# Side-chain substitutions in a minibinder against a winged helix-turn-helix protein

The binder covers a surface formed mainly by the strands of its target, a winged helix-turn-helix domain-containing protein from Gammaproteobacteria, where nonpolar side chains lie among polar and charged ones. All structures and binding effects described here are computed, not measured.

Target sequence, possibly one domain of the protein: MNRKHLSNASANAQRKRLLEALKSLGAVNTLYARDRLNIMAPAPRVKELREQGHLIHTDRISITDQNGFLHRNVARYVLIQLAGEKTEK

Starting 91-residue minibinder: SSPEEERAALFKRVARHPFSGGGNAIKKVMEILEAKKLEKEFEPDFNRVVNAYVEFRQAINSGDEEATIRALREFRRPLMKLIVKVARRLQ

Predicted starting complex, target first:
Amino acid sequence: MNRKHLSNASANAQRKRLLEALKSLGAVNTLYARDRLNIMAPAPRVKELREQGHLIHTDRISITDQNGFLHRNVARYVLIQLAGEKTEK
Amino acid sequence: SSPEEERAALFKRVARHPFSGGGNAIKKVMEILEAKKLEKEFEPDFNRVVNAYVEFRQAINSGDEEATIRALREFRRPLMKLIVKVARRLQ
Repeated sequence: MNRKHLSNASANAQRKRLLEALKSLGAVNTLYARDRLNIMAPAPRVKELREQGHLIHTDRISITDQNGFLHRNVARYVLIQLAGEKTEK
Repeated sequence: SSPEEERAALFKRVARHPFSGGGNAIKKVMEILEAKKLEKEFEPDFNRVVNAYVEFRQAINSGDEEATIRALREFRRPLMKLIVKVARRLQ
């Protein structure tokens, strides 16, 4: 099995965890993705989810962790609409 | 019906369809801003709407009906302000 094939399988598992979290929480920041979803690089996974048709907005936030340390310019991914969902009601 | 019953009914409806209401409105505004090349001009107003939307989604997940209704109001206010500003800009 080549490295390309193994990377895709790992990425697929990461996309599933990320999308499930986005659906449940509405938004996932990079710290959450790393600490709770075991996704060390969420940005490529978000790009792939966008390619699948999900409407995901990225912004930057400041967040204070459990130890009181402030993290600035943390990427946050906000799920606006799932792929295939109707746009009119 | 009582105000409490109306809040519970609204919470139940919102919890069932979190993407079809608020998300649809945001998507429509995003599409207009992109088509008219106005993203940078309205970025602060749009960011306020997105922050309120995230708080609303998190309030739904908490199960707190009063917090959810308040967060819905706090989302609708900046969203309406943004819509009006964009509409005036396009006239």

Binder helices 1 and 2 form the starting interface. Each candidate is made from the running best, initially the starting design, and compared with it.

## p.Ile26Asp + p.Phe46Met

Predicted binding is greatly reduced by p.Ile26Asp + p.Phe46Met. Binder Ile26, in helix 1, rests against target Ile80, which aspartate only grazes. In helix 2, methionine loses the contact of Phe46 with target His57. A charge beside a nonpolar side chain and the loss of a ring could both contribute.

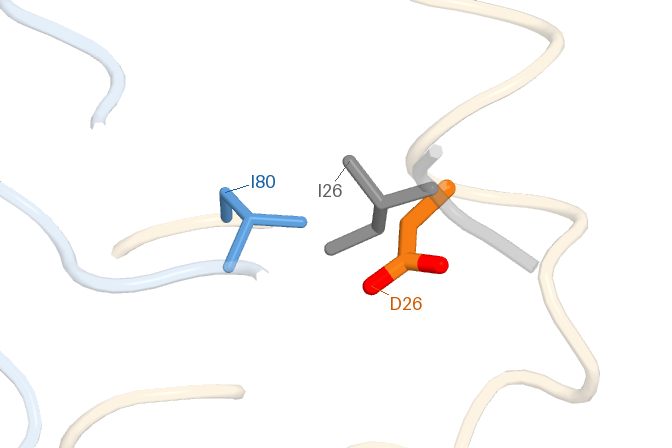
Close-up of p.Ile26Asp near target Ile80, with the old side chain gray, the new one orange and target residues blue. Only one of the repeated predictions is pictured each time, with dashes for its possible hydrogen bonds; the text counts only contacts that most of the models share.

## p.Asn61Ile

With p.Asn61Ile, predicted binding is reduced. Isoleucine in helix 2 lies against target Ser24 and Leu25, which asparagine hardly reaches, but binder Tyr53 loses target Val78. The added packing may come at the expense of fit elsewhere.

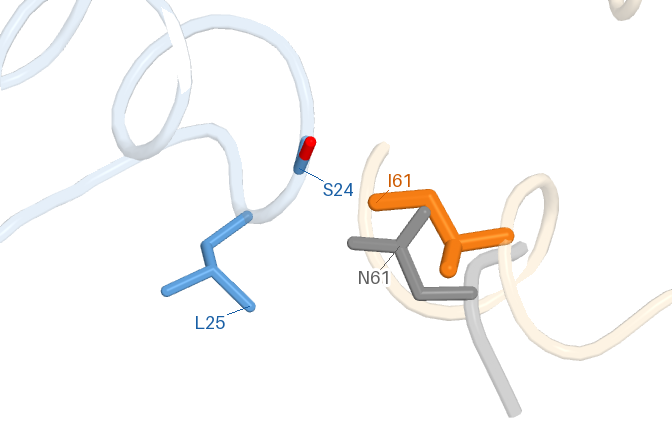
Substitution p.Asn61Ile with target Ser24 and Leu25.

## p.Phe46Ala

On its own, p.Phe46Ala sharply reduces predicted binding. The ring that meets target His57 is removed, and the binder can no longer be placed reliably. A methyl group is probably too small to replace this aromatic contact.

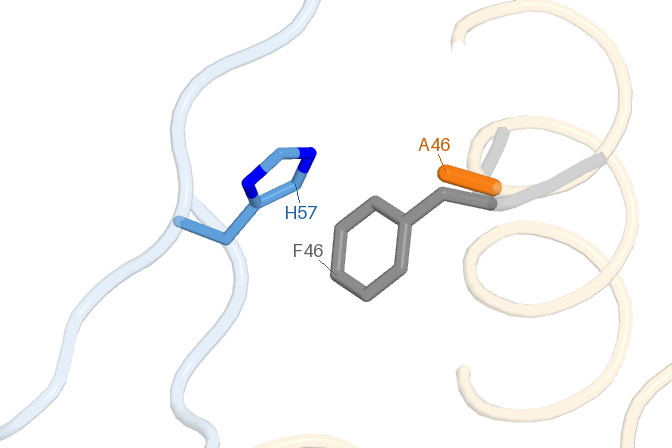
Substitution p.Phe46Ala with target His57.

## p.Lys28His

The p.Lys28His candidate leaves predicted binding essentially unchanged and is not retained. Lysine in helix 1 only brushes target Thr87 and histidine makes no lasting contact, so little seems to be at stake.

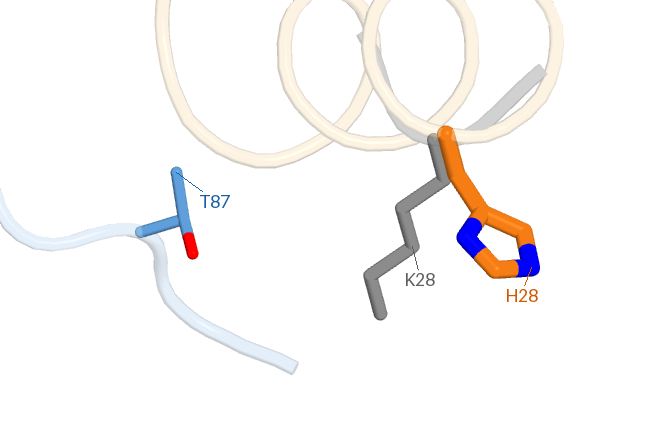
Substitution p.Lys28His with target Thr87.

## p.Asn51Arg + p.Arg57Lys

Combining p.Asn51Arg + p.Arg57Lys in helix 2 strongly reduces predicted binding. Binder Asn51 hydrogen-bonds to target Arg76, whereas arginine loses that bond and brings a like charge nearby. Binder Lys57 still meets target Gly26 but bonds to the backbone of target Leu79 instead of Lys23. Helix 1 also loses contacts, suggesting a wider disturbance.

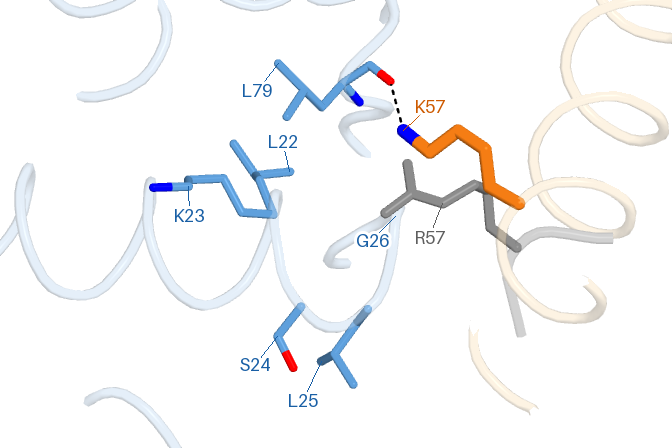
Substitution p.Arg57Lys with target Lys23, Gly26 and Leu79.

## p.Gly23Asn + p.Arg57Asn

Predicted binding is reduced with p.Gly23Asn + p.Arg57Asn. Binder Asn23, in helix 1, gains packing and a backbone hydrogen bond at target Ile80. The short Asn57, however, gives up arginine's contacts with target Lys23 and Gly26, a loss that may outweigh the gain.

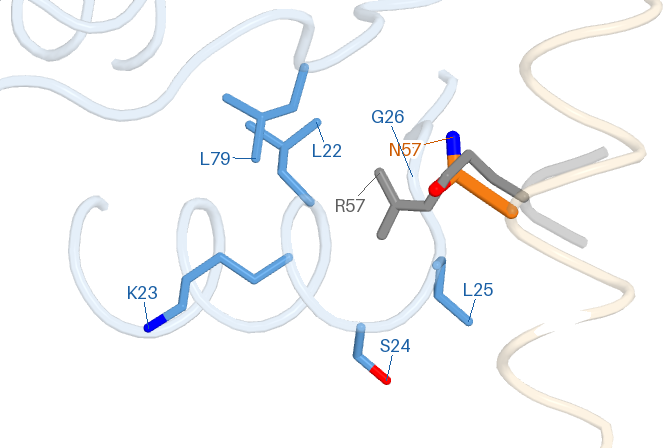
Substitution p.Arg57Asn with target Lys23, Leu25 and Gly26.

## p.Gly23Phe + p.Arg57Glu

For p.Gly23Phe + p.Arg57Glu, predicted binding is greatly reduced, and no dependable bound arrangement emerges. Phenylalanine may crowd target Ile80, while glutamate cannot donate the hydrogen bond that arginine makes to the target backbone.

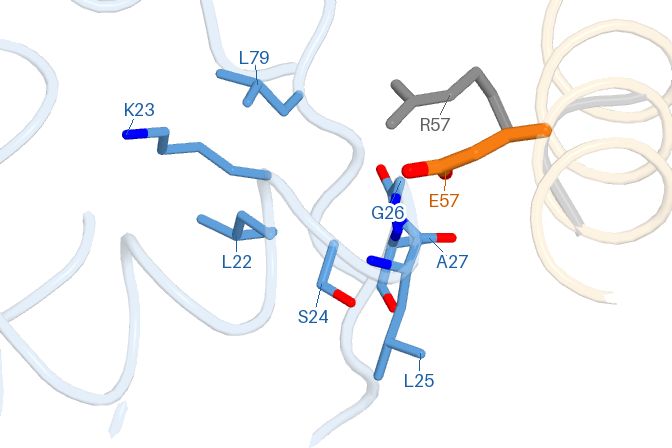
Substitution p.Arg57Glu, overlaid on the earlier pose, with target Lys23 and Gly26.

## p.Val54Arg + p.Arg57Asp

The pair p.Val54Arg + p.Arg57Asp severely reduces predicted binding and leaves the binder's placement uncertain. Binder Val54, in helix 2, normally sits against target Ala27 and Val78, a nonpolar spot that probably suits arginine poorly. The charge reversal at binder position 57 may add to the cost.

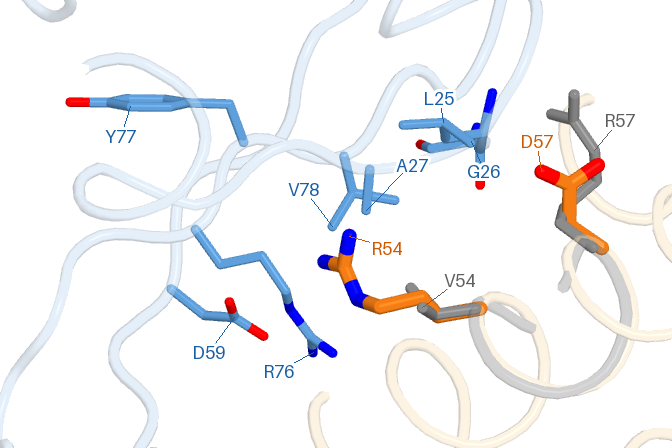
Substitutions p.Val54Arg + p.Arg57Asp, overlaid on the earlier pose, with target Gly26, Ala27 and Val78.

## p.Phe46Leu + p.Val54Glu

Predicted binding is much reduced by p.Phe46Leu + p.Val54Glu, again without a reliable complex. The binder loses its ring at target His57 and puts a charge where valine met target Ala27 and Val78. Either change could be responsible.

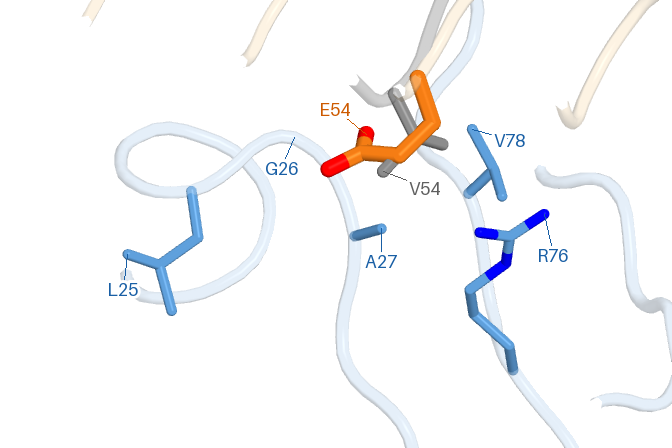
Substitution p.Val54Glu with target Ala27, Arg76 and Val78.

## p.Arg16Glu + p.Ser20Lys

With p.Arg16Glu + p.Ser20Lys, predicted binding is improved, and this candidate becomes the running best. Serine only skims target Glu85, and neither new helix 1 residue holds a steady contact. Binder Met30 gains target Ile80 while Tyr53 loses it. These contacts do not readily explain the improvement.

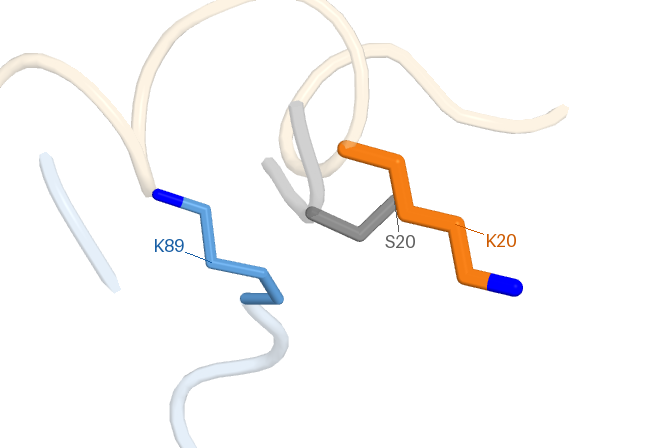
Substitution p.Ser20Lys with target Lys89.

## p.Asn24Gln + p.Asn51Phe

Introducing p.Asn24Gln + p.Asn51Phe greatly reduces predicted binding. Binder position 24, in helix 1, trades its hydrogen bond to target Gln81 for contacts with target Glu88 and the Lys86 backbone. Phenylalanine cannot keep the bond to target Arg76. The new contacts apparently fail to replace the two original bonds.

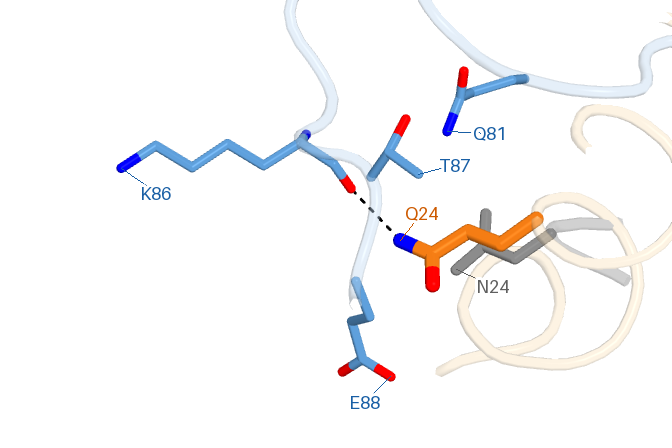
Substitution p.Asn24Gln with target Gln81, Lys86 and Glu88.

## p.Phe19His

Predicted binding is about the same with p.Phe19His, which is not carried forward. In helix 1, histidine keeps target Leu82 and exchanges packing on target Leu79 and Ile80 for packing and a hydrogen bond at Glu85. The gain and loss may balance.

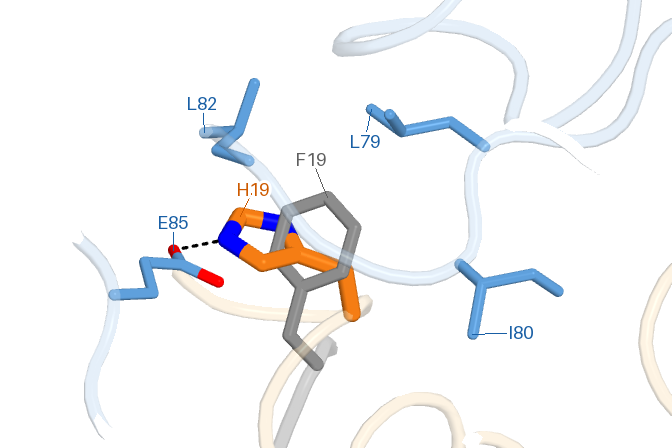
Substitution p.Phe19His with target Leu79, Ile80, Leu82 and Glu85.

## p.Lys27Ala

The substitution p.Lys27Ala improves predicted binding and joins the running best. Alanine in helix 1 still touches target Gln81 but drops lysine's contact with target Leu55 and its hydrogen bond to Thr87. Binder Arg57 gains target Leu25. Removing a long, flexible side chain may let the helices settle more favorably.

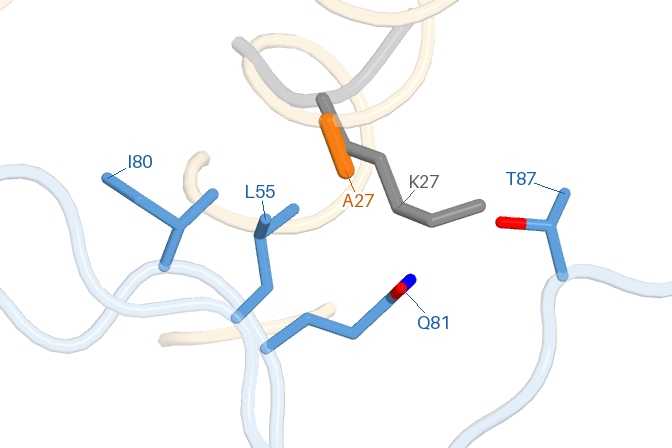
Substitution p.Lys27Ala with target Leu55, Gln81 and Thr87.

## p.Ile26Asn + p.Asn61Asp

Predicted binding is sharply reduced by p.Ile26Asn + p.Asn61Asp, and the bound arrangement is unresolved. Binder Asp61 introduces a charge where asparagine met target Leu25. Both candidates with a polar residue at binder position 26 fare badly, suggesting that target Ile80 needs a nonpolar partner, although neither isolates that change.

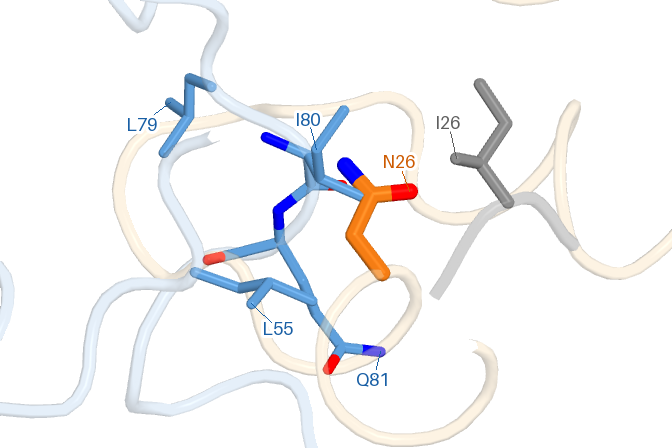
Substitution p.Ile26Asn, overlaid on the earlier pose, with target Leu55 and Ile80.

## p.His17Lys

After p.His17Lys, predicted binding is effectively unchanged and the running best stands. Neither side chain at this helix 1 position engages the target consistently.

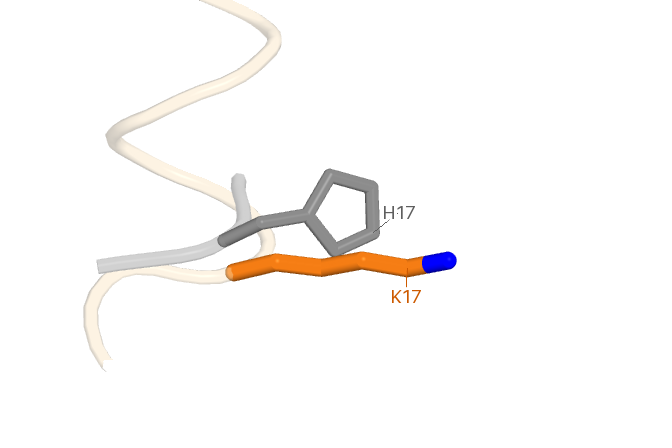
Substitution p.His17Lys, with no target residue near enough to draw.

## p.Phe19Met + p.Asn51Gln

The candidate p.Phe19Met + p.Asn51Gln shows similar predicted binding and is set aside. Methionine covers the same target stretch as phenylalanine, Leu79 to Leu82, and glutamine keeps the hydrogen bond to target Arg76. Both appear to preserve the relevant chemistry.

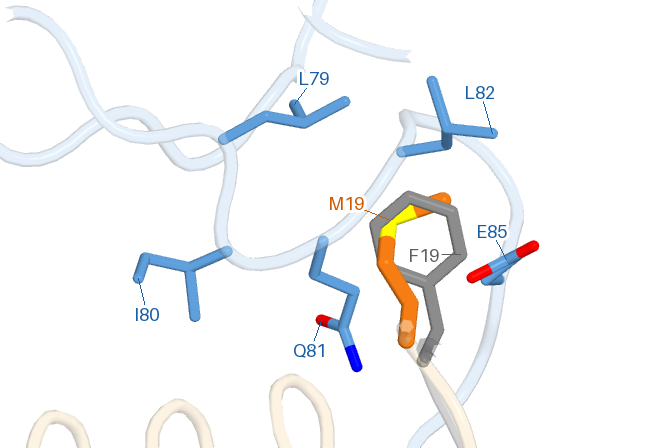
Substitution p.Phe19Met with target Leu79, Ile80, Gln81 and Leu82.

## p.Leu10Ala + p.Val14Lys

Predicted binding is improved by p.Leu10Ala + p.Val14Lys, and both substitutions are kept. Neither helix 1 position has a stable target contact before or after. Elsewhere, binder Lys20 gains target Glu85, Tyr53 regains target Ile80 and Asn61 bonds to the target Ser24 backbone, while binder Phe19 loses packing. The effect is presumably indirect, perhaps through a shift of helix 1.

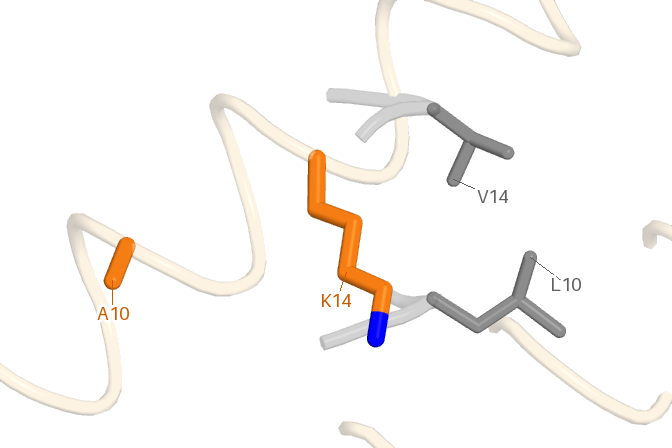
Substitutions p.Leu10Ala + p.Val14Lys, with the earlier binder overlaid on the candidate's pose and no target residue near enough to draw.

## p.Tyr53Phe + p.Val84Gly

With p.Tyr53Phe + p.Val84Gly, predicted binding is roughly unchanged, and neither substitution is adopted. Phenylalanine in helix 2 meets target Ile80 as tyrosine does, suggesting that the hydroxyl is dispensable. Binder position 84, in helix 3, has no persistent target contact in either form.

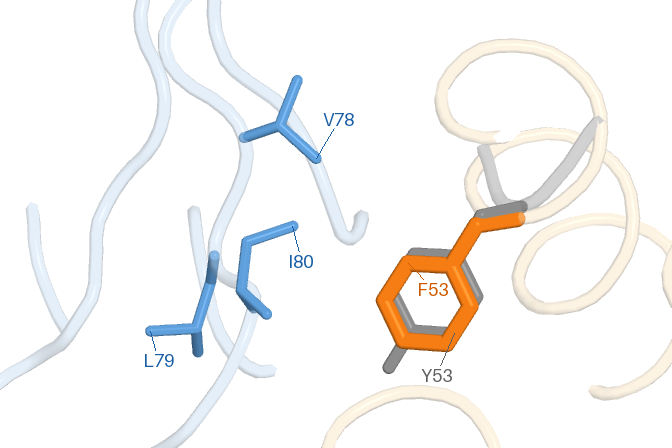
Substitution p.Tyr53Phe with target Val78, Leu79 and Ile80.

## p.Phe46Tyr + p.Tyr53His

The combination p.Phe46Tyr + p.Tyr53His reduces predicted binding. Binder Tyr46 stays on target His57, and His53 retains target Ile80 while adding a bond to its backbone. Binder Arg57 shifts from target Leu25 to Leu79. More polar rings may be costlier to bury, but the contacts do not settle the cause.

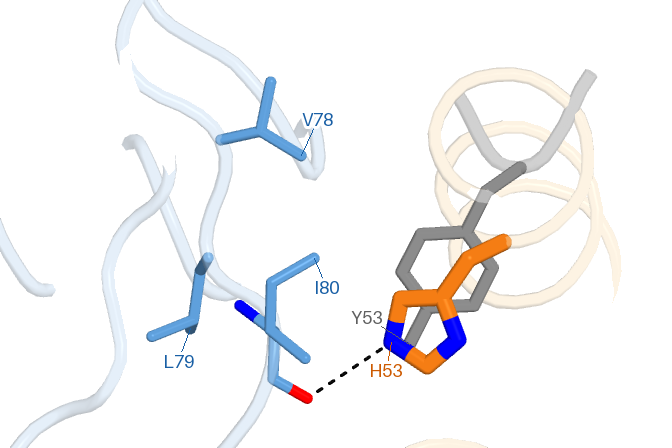
Substitution p.Tyr53His with target Val78, Leu79 and Ile80.

## The resulting design

The overall best carries p.Leu10Ala + p.Val14Lys + p.Arg16Glu + p.Ser20Lys + p.Lys27Ala. Its predicted binding is greatly improved over the start, and its interface is modelled with confidence.

Final sequence: SSPEEERAAAFKRKAEHPFKGGGNAIAKVMEILEAKKLEKEFEPDFNRVVNAYVEFRQAINSGDEEATIRALREFRRPLMKLIVKVARRLQ

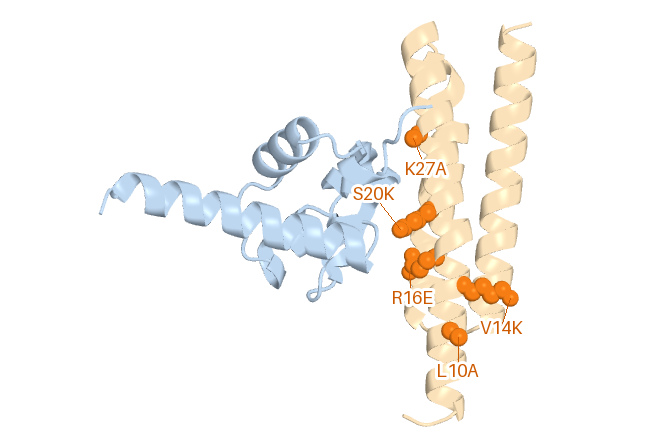
The final complex, with the target pale blue, the binder pale orange and side chains that differ from the start as orange spheres.

The predictions favor a nonpolar center on the binder: Ile26 and Met30 against target Ile80, an aromatic Phe46 against target His57, and compact Val50 and Val54 over target Val78. Either tyrosine or phenylalanine suits binder position 53.

Around this center, they favor amides at binder positions 24, 51 and 61, bonding respectively to target Gln81, Arg76 and the Ser24 backbone. Binder Arg57 is best retained beside target Leu25, although it is only ever replaced alongside another residue. Alanine is preferred to lysine at binder position 27, while position 19 tolerates histidine or methionine. In the final model, binder Lys20 and Glu31 form salt bridges with target Glu85 and Lys89.

The predictions argue against shrinking binder Phe46 to alanine or placing isoleucine at position 61. With less certainty, because the evidence comes from paired substitutions, they also disfavor polar residues at binder position 26, charges at 54 and loss of the amide at 51.